# Design review: a nanobody against ribosomal protein bL17

This site on bL17, a protein of the bacterial large ribosomal subunit, posed a mixed chemical problem. Arginines and lysines lay among glutamates and exposed hydrophobic side chains, so a binder had to accommodate both charges while covering the nonpolar surface between them.

Target sequence: MRNRKLGRTADHRKALLRNMATSVIQYGQIETTEMKAKEVSAVVDSLVTLAKRGDLHARRQAAAYVRNIEVDENGTTALQKLFNEIGPEYADRTGGYTRVVKTRIRRGDAAPMAIVEFVK

Starting nanobody (VHH): QLQLVESGGGLVQAGGSLRLSCTASGSADEQGWFRQGPGKEREFVASIEWGSGGTYYADSVKGRFTISRDNAKNTLYLQMNSLKSEDTAVYYCAAGVRITYDVYRVHWGKGTRVTVSS

In silico complex, binder last:
């Protein structure tokens, strides 16, 4: 069986990763399948690297990926949180801004689950 | 928003038992326990799904720890038996609330300290 299309539509997969990365920025952590957690971890680490640069080019690159949503009552956007709060928080760390912690096996499909979260 | 309050931590001798409690202010799709030992990162201990009641344990605690819920009291328990010095940690209650099919937001309690002496 060579059918790789299950979970392989490039546009759908990119959209899922964008949503999950935005959720990590919004909430600081999420739980998802281990495979997805590892992928999102890499994406969020890259976004933090852009936020640490902080220049207009970096902001444009991040804005093409991070969803345009408000993440608090004050109207702060996910992009604003990434650049104004998260980036500065990691100024002294040189990579590895997130980690993946295994949690459980989901009953229905036996999927291994994990939390992806910012390292403190 | 969702509040989780742990209790039941304390000092116990190796080989002893302790039961942790976590009372929640609302509902969740799953709950669990994590712990953070001295100088270590937080690690998974056990979880339980609200709907199915399915449980999962870290290998290091299998056969010694039991996770359970009292739905009437909205309280999560961790029964810890045959305690070892390696179990010394701050234990955190966690709750997962589904955002989408595969993605959950995680809420944390403030933790309860467990010290196992030899």
């Amino acid at each position: 069986m060579r059918n790789r299309k299950l979970g392989r539509t490039a546009d759908h997969r990119k959209a899922l990763l964008r949503n999950m990365a935005t959720s990590v920025i919004q909430y600081g952590q999420i739980e998802t399948t281990e495979m997805k957690a590892k992928e999102v971890s890499a994406v969020v680490d890259s976004l933090v690297t852009l936020a640490k640069r902080g220049d207009l080019h970096a902001r444009r690159q991040a804005a093409a990926y991070v969803r345009n949503i408000e993440v608090d009552e004050n109207g702060t956007t996910a992009l604003q949180k990434l650049f104004n709060e998260i980036g500065p928080e990691y100024a002294d760390r040189t990579g590895g801004y997130t980690r993946v912690v295994k949690t459980r096996i989901r009953r229905g499909d036996a999927a291994p689950m994990a939390i992806v979260e910012f390292v403190k | 928003q969702l509040q989780l309050v742990e209790s039941g931590g304390g000092l116990v001798q190796a080989g002893g038992s302790l039961r942790l409690s976590c009372t929640a202010s609302g509902s969740a799709d799953e709950q669990g326990w994590f712990r953070q030992g001295p100088g270590k990162e937080r690690e998974f201990v056990a979880s339980i799904e609200w709907g199915s009641g399915g449980t999962y344990y870290a290998d290091s605690v299998k056969g010694r720890f039991t996770i359970s819920r009292d739905n009437a009291k909205n309280t999560l328990y961790l029964q810890m038996n045959s305690l070892k010095s390696e179990d010394t940690a701050v234990y955190y209650c966690a709750a997962g609330v589904r955002i989408t099919y595969d993605v959950y937001r995680v809420h944390w309690g403030k933790g309860t300290r467990v010290t196992v002496s030899s």

All structures and binding effects described here were computed, not measured. Residues are numbered sequentially along each chain, not by an antibody scheme.

## 1. R105I

R105I was expected to leave the complex about as stable as that of the starting design, which remained the current lead. Isoleucine rested against target Tyr27 as arginine had, although binder Ile99 lost its contact with that ring. The positive charge therefore appeared dispensable.

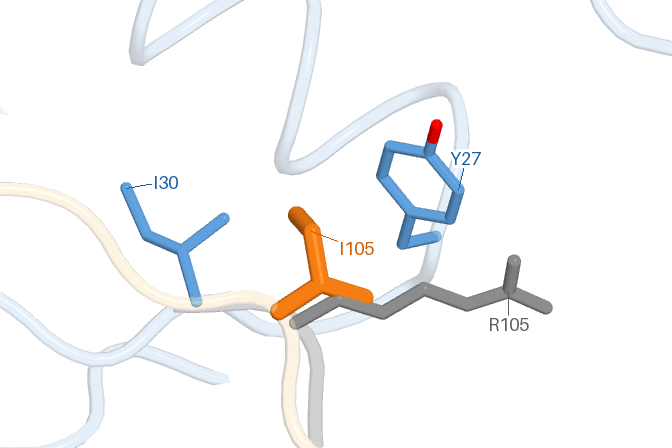
R105I is shown beside target Tyr27 and Ile30, with the old side chain gray, the new one orange and target residues blue. These views use one predicted model apiece and draw its polar contacts as dashes; the discussion ignores those that don't recur across predictions.

## 2. Y56E

The bottom line on Y56E was improved predicted binding, and the variant became the current lead. Glutamate lay against target Arg104 and Ile105, as tyrosine had, while binder Tyr101 lost contact with target Arg106. An acid may have suited this basic stretch, although no new salt bridge appeared.

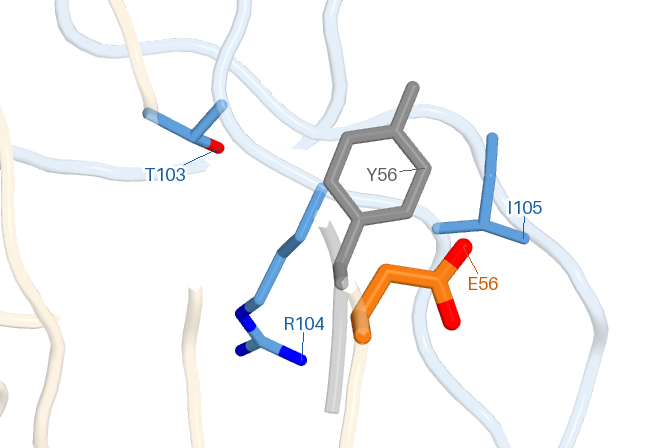
Y56E is shown with target Thr103, Arg104 and Ile105.

## 3. E56I

The E56I variant was compared with the current lead, and its predicted binding was judged far worse. Where glutamate had packed against target Arg104 and Ile105, isoleucine only grazed those residues and Arg107. The branched side chain probably fitted this surface poorly, and Glu56 was kept.

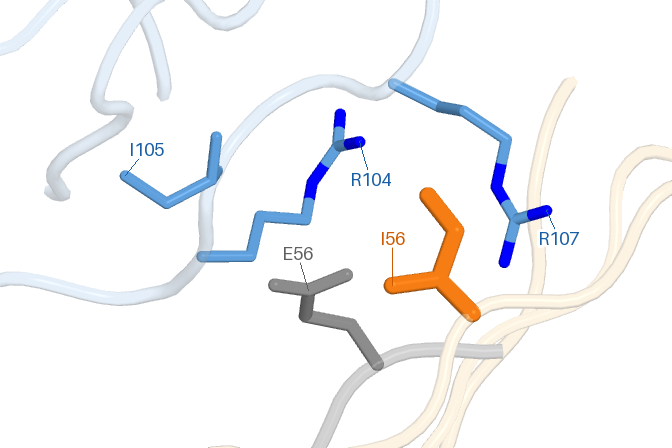
E56I is shown with target Arg104, Ile105 and Arg107.

## 4. V103E and R105Y

Together, V103E and R105Y seemed to hurt modelled binding badly, and neither was retained. Binder Glu103 kept valine's contacts with target Met20 and Ile30 and added a hydrogen bond to Ser23, while position 105 stayed against target Tyr27. Elsewhere, binder Glu41 lost its salt bridge to target Arg99, and binder Trp108 its hydrogen bond to target Gln29. Placing a carboxylate against hydrophobic residues was a plausible cost, but neither substitution was tested alone.

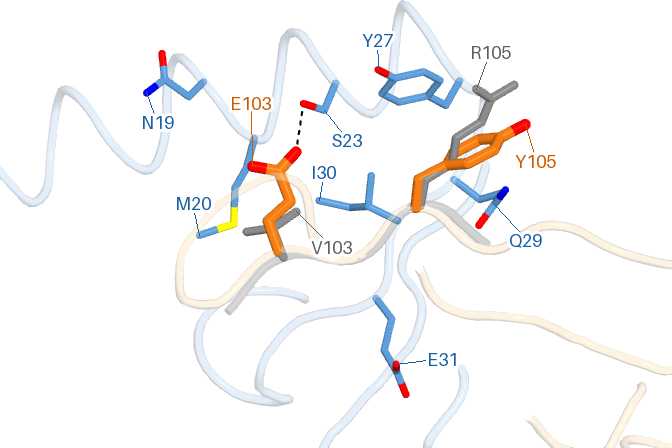
V103E and R105Y are shown among target residues including Met20, Ser23, Tyr27 and Ile30.

## 5. E30V and Q31M

E30V with Q31M was expected to strengthen the complex, and both entered the current lead. Binder Glu30 had formed a salt bridge with target Arg104 but also sat near target Glu31. Valine kept the packing against Arg104 without either charge interaction, and binder Val106 gained a contact with target Ile30. Binder position 31 made no lasting target contact before or after. Relief of repulsion may have outweighed the lost salt bridge, although an indirect contribution from methionine could not be excluded.

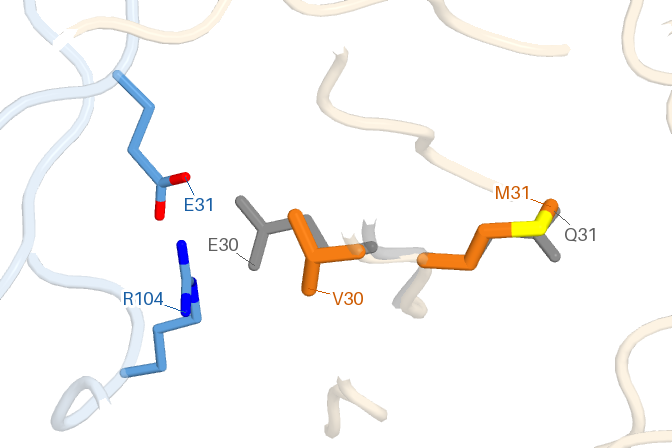
E30V and Q31M are shown with target Glu31 and Arg104.

## 6. E56Y and Y104T

For E56Y with Y104T, the verdict was essentially unaffected predicted binding, so the current lead stood. Binder Tyr56 took over glutamate's contacts with target Arg104 and Ile105. Binder Thr104 preserved the backbone hydrogen bond and packing with target Glu31, but lacked tyrosine's contact with Met113. Binder Asp102 also lost its salt bridge to target Arg106 and gained contact with Leu16. The substitutions could have been individually neutral or could have cancelled.

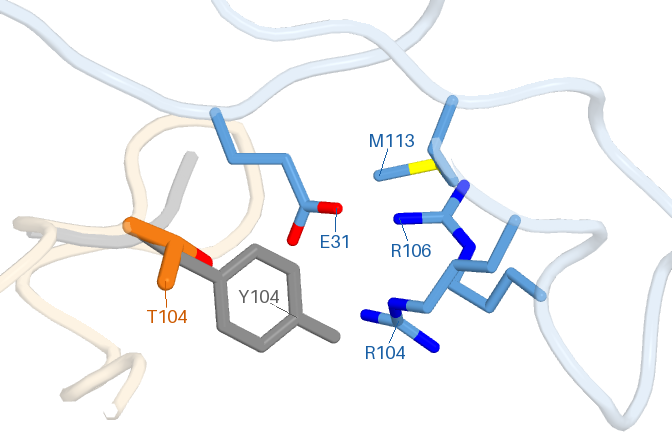
Y104T is shown with target Glu31, Arg104, Arg106 and Met113.

## 7. V103P

Set against the current lead, V103P was judged worse in predicted binding and was dropped. Proline still touched target Met20 and Ile30, but neighbouring binder Asp102 lost its backbone hydrogen bond to target Thr32. Proline restricts backbone geometry and may have distorted the loop despite supplying a nonpolar side chain.

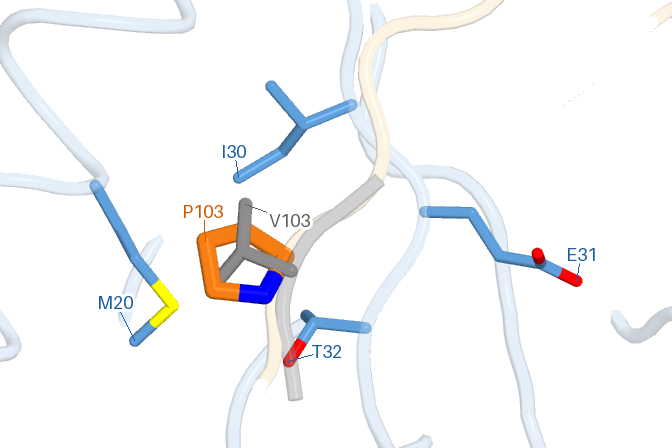
V103P is shown with target Met20, Ile30, Glu31 and Thr32.

## 8. D102I

The D102I change seemed to do little to computed binding and was not carried forward. Aspartate's salt bridges to target Lys36 and Arg106 gave way to packing against Leu16 and Lys36, while the backbone hydrogen bond to target Thr32 survived. Binder Trp108 also lost its contacts with target Gln29. The new nonpolar contacts may have roughly repaid these losses.

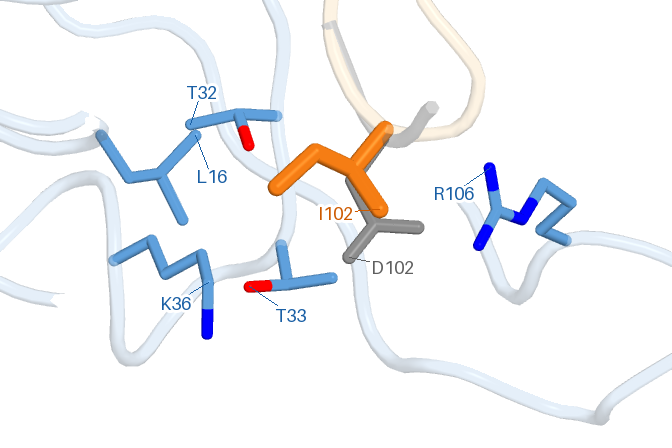
D102I is shown with target Leu16, Thr32, Thr33, Lys36 and Arg106.

## 9. E56Y

E56Y alone was expected to strengthen the complex, giving a new current lead. Both side chains lay against target Arg104 and Ile105, so the contacts did not explain why the preference of variant 2 had reversed. E30V and Q31M had arrived in between, and binder position 30 also touched target Arg104, so the background may have mattered. The result also suggested that Y104T had cancelled a gain in variant 6.

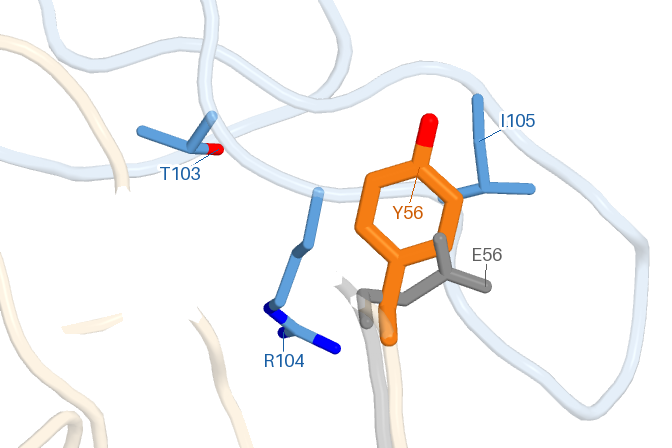
E56Y is shown with target Thr103, Arg104 and Ile105.

## 10. Y56M and D102L

The bottom line on Y56M with D102L was much poorer predicted binding, and the current lead was unchanged. Methionine retained tyrosine's contacts with target Arg104 and Ile105. Leucine kept the backbone hydrogen bond to target Thr32 and touched Leu16, but gave up aspartate's salt bridges to Lys36 and Arg106. D102I had lost those same bridges without an evident penalty, so their loss alone seemed an insufficient explanation. Leucine's shape, the missing aromatic ring or both could have been responsible.

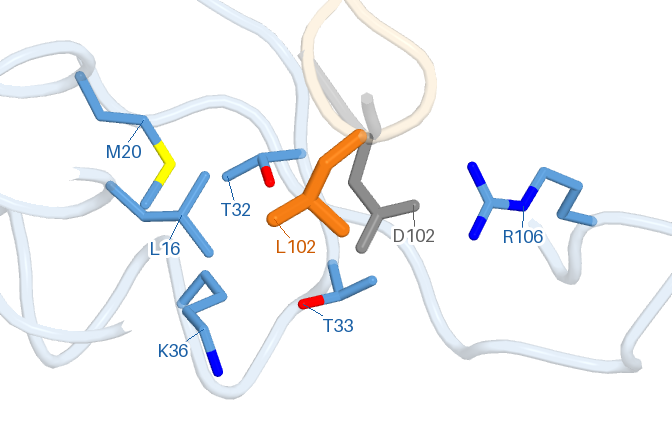
D102L is shown among target residues including Leu16, Thr32, Lys36 and Arg106.

## 11. G54Y

The G54Y variant was weighed against the current lead, and its modelled binding was judged equivalent. Glycine had scarcely reached target Arg107, whereas tyrosine packed against this loop residue. The added contact brought no evident benefit, and glycine stayed.

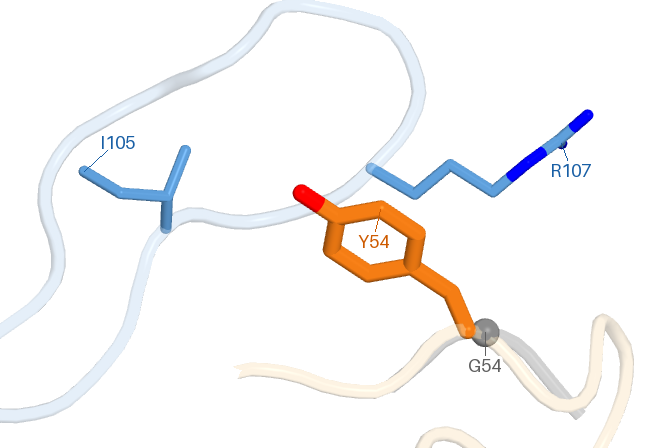
G54Y is shown with target Ile105 and Arg107.

## 12. S47A

The S47A change seemed to hurt predicted binding severely, so serine was kept. Binder Ser47 had sat against target Arg104, which alanine only brushed. Binder Val30 also lost contact with that arginine, and binder Glu49 lost both its packing against target Arg107 and its hydrogen bond to that residue's backbone. The small hydroxyl group may have helped organize this whole region.

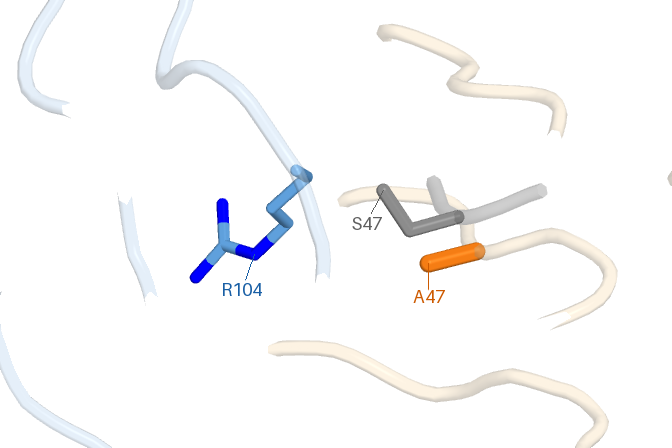
S47A is shown with target Arg104.

## 13. V30S and Y104K

V30S with Y104K was expected to weaken the complex greatly, and the pair was discarded. Binder Ser30 lost valine's contact with target Arg104. Binder Lys104 kept the backbone hydrogen bond to target Glu31, but lost tyrosine's packing on Glu31 and Met113 and brought a positive charge near target Arg104. Binder Glu49 also disengaged from target Arg107. Lost packing and repulsion were both plausible causes, and the two substitutions' effects could not be separated.

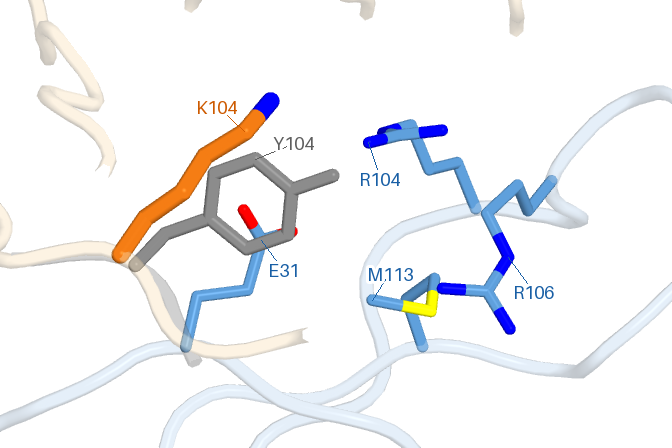
Y104K is shown with target Glu31, Arg104, Arg106 and Met113.

## 14. D102T and Y104K

For D102T with Y104K, the verdict was far poorer computed binding, and neither was adopted. Binder Thr102 held the backbone hydrogen bond to target Thr32 but lost the salt bridges to Lys36 and Arg106. Binder Lys104 this time formed a salt bridge with target Glu31, yet tyrosine's packing was again missing, as were binder Glu49's contacts with target Arg107. Two large losses sharing Y104K cast suspicion on lysine, although it was never tested alone.

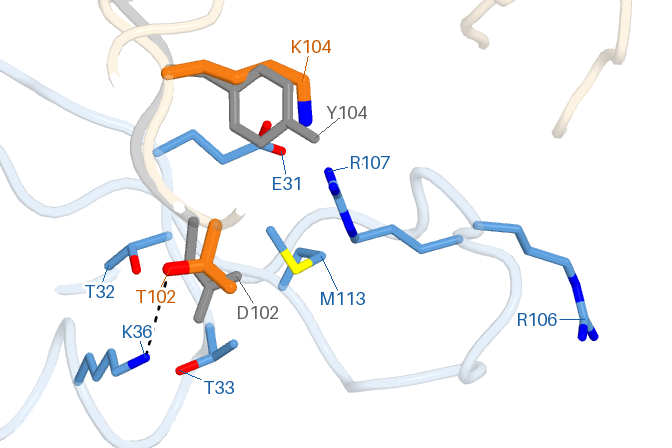
D102T and Y104K are shown among target residues including Glu31, Thr32, Lys36, Arg106 and Met113.

## 15. Y101N

Compared with the current lead, Y101N was judged equivalent in predicted binding and was not taken up. Binder Tyr101 had no persistent target contact in this background, while asparagine made a backbone hydrogen bond with target Arg106. Binder Arg98 also no longer sat near that arginine. Neither change yielded a clear gain, suggesting a tolerant position.

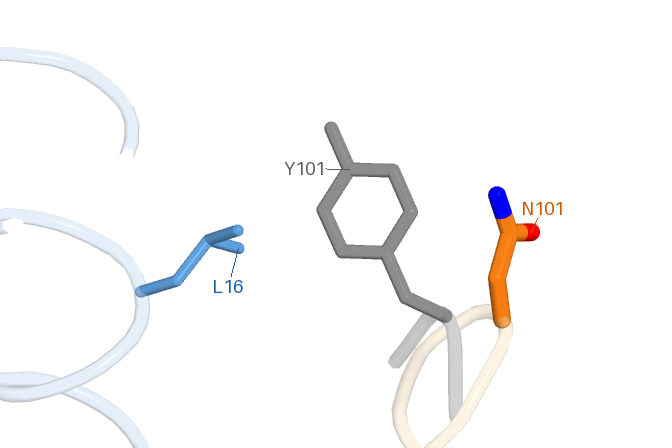
Y101N is shown with target Leu16.

## 16. Y56R

The Y56R change seemed to hurt modelled binding greatly, and tyrosine was retained. Arginine lay against the same target residues, Arg104 and Ile105, so lost contacts did not account for the result. A positive charge was probably unwelcome along this arginine-rich stretch.

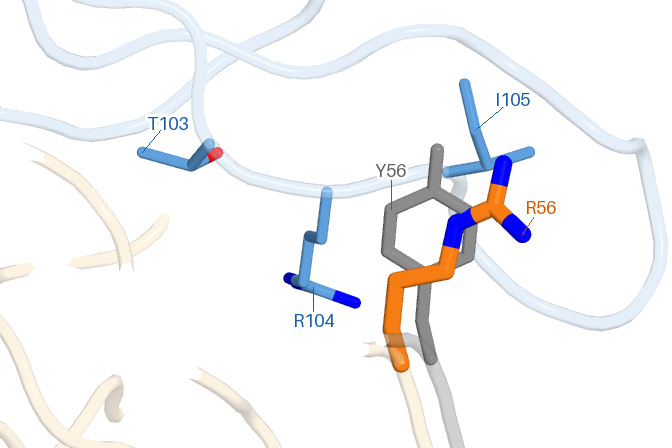
Y56R is shown with target Thr103, Arg104 and Ile105.

## The final design and what the target wanted

The best design overall was variant 9. It differed from the start only by E30V and Q31M, and its predicted binding was far better, with a confidently modelled interface.

Final sequence: QLQLVESGGGLVQAGGSLRLSCTASGSADVMGWFRQGPGKEREFVASIEWGSGGTYYADSVKGRFTISRDNAKNTLYLQMNSLKSEDTAVYYCAAGVRITYDVYRVHWGKGTRVTVSS

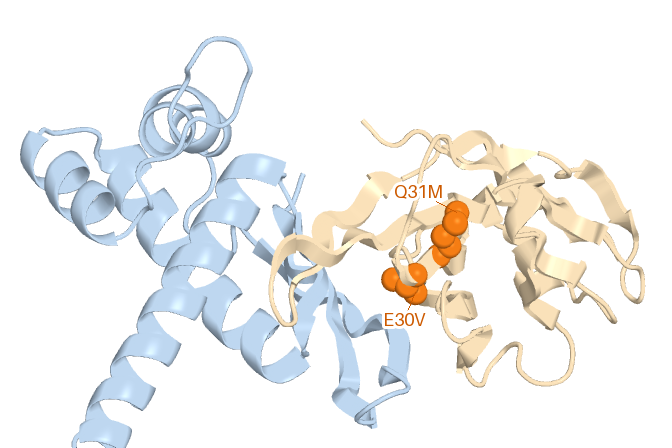
The whole final complex is shown with the target pale blue, the binder pale orange and the side chains that differ from the start as orange spheres.

The predictions favored a close fit around target Arg104, supplied by binder Val30, Phe44, Ser47 and Tyr56, with a salt bridge from Glu49. They preferred the Val30 and Met31 pair to the starting residues, and serine to alanine at 47. With that pair present, tyrosine was the best residue tried at 56.

Along the binder's long loop, they favored nonpolar valine at 103 against target Met20 and Ile30, and apparently tyrosine at 104 against target Glu31 and Met113. Backbone hydrogen bonds tied binder positions 102, 104 and 106 to target Thr32, Glu31 and Gln29. Binder Phe34, Val106 and Trp108 covered target Ile115 but were never varied. Binder positions 54, 101, 102 and 105 each tolerated a single replacement.

The predictions argued against isoleucine or arginine at binder position 56, alanine at 47 and proline at 103. On the weaker evidence of paired substitutions, they also discouraged glutamate at 103 and lysine at 104, even where the charged side chain found a polar partner.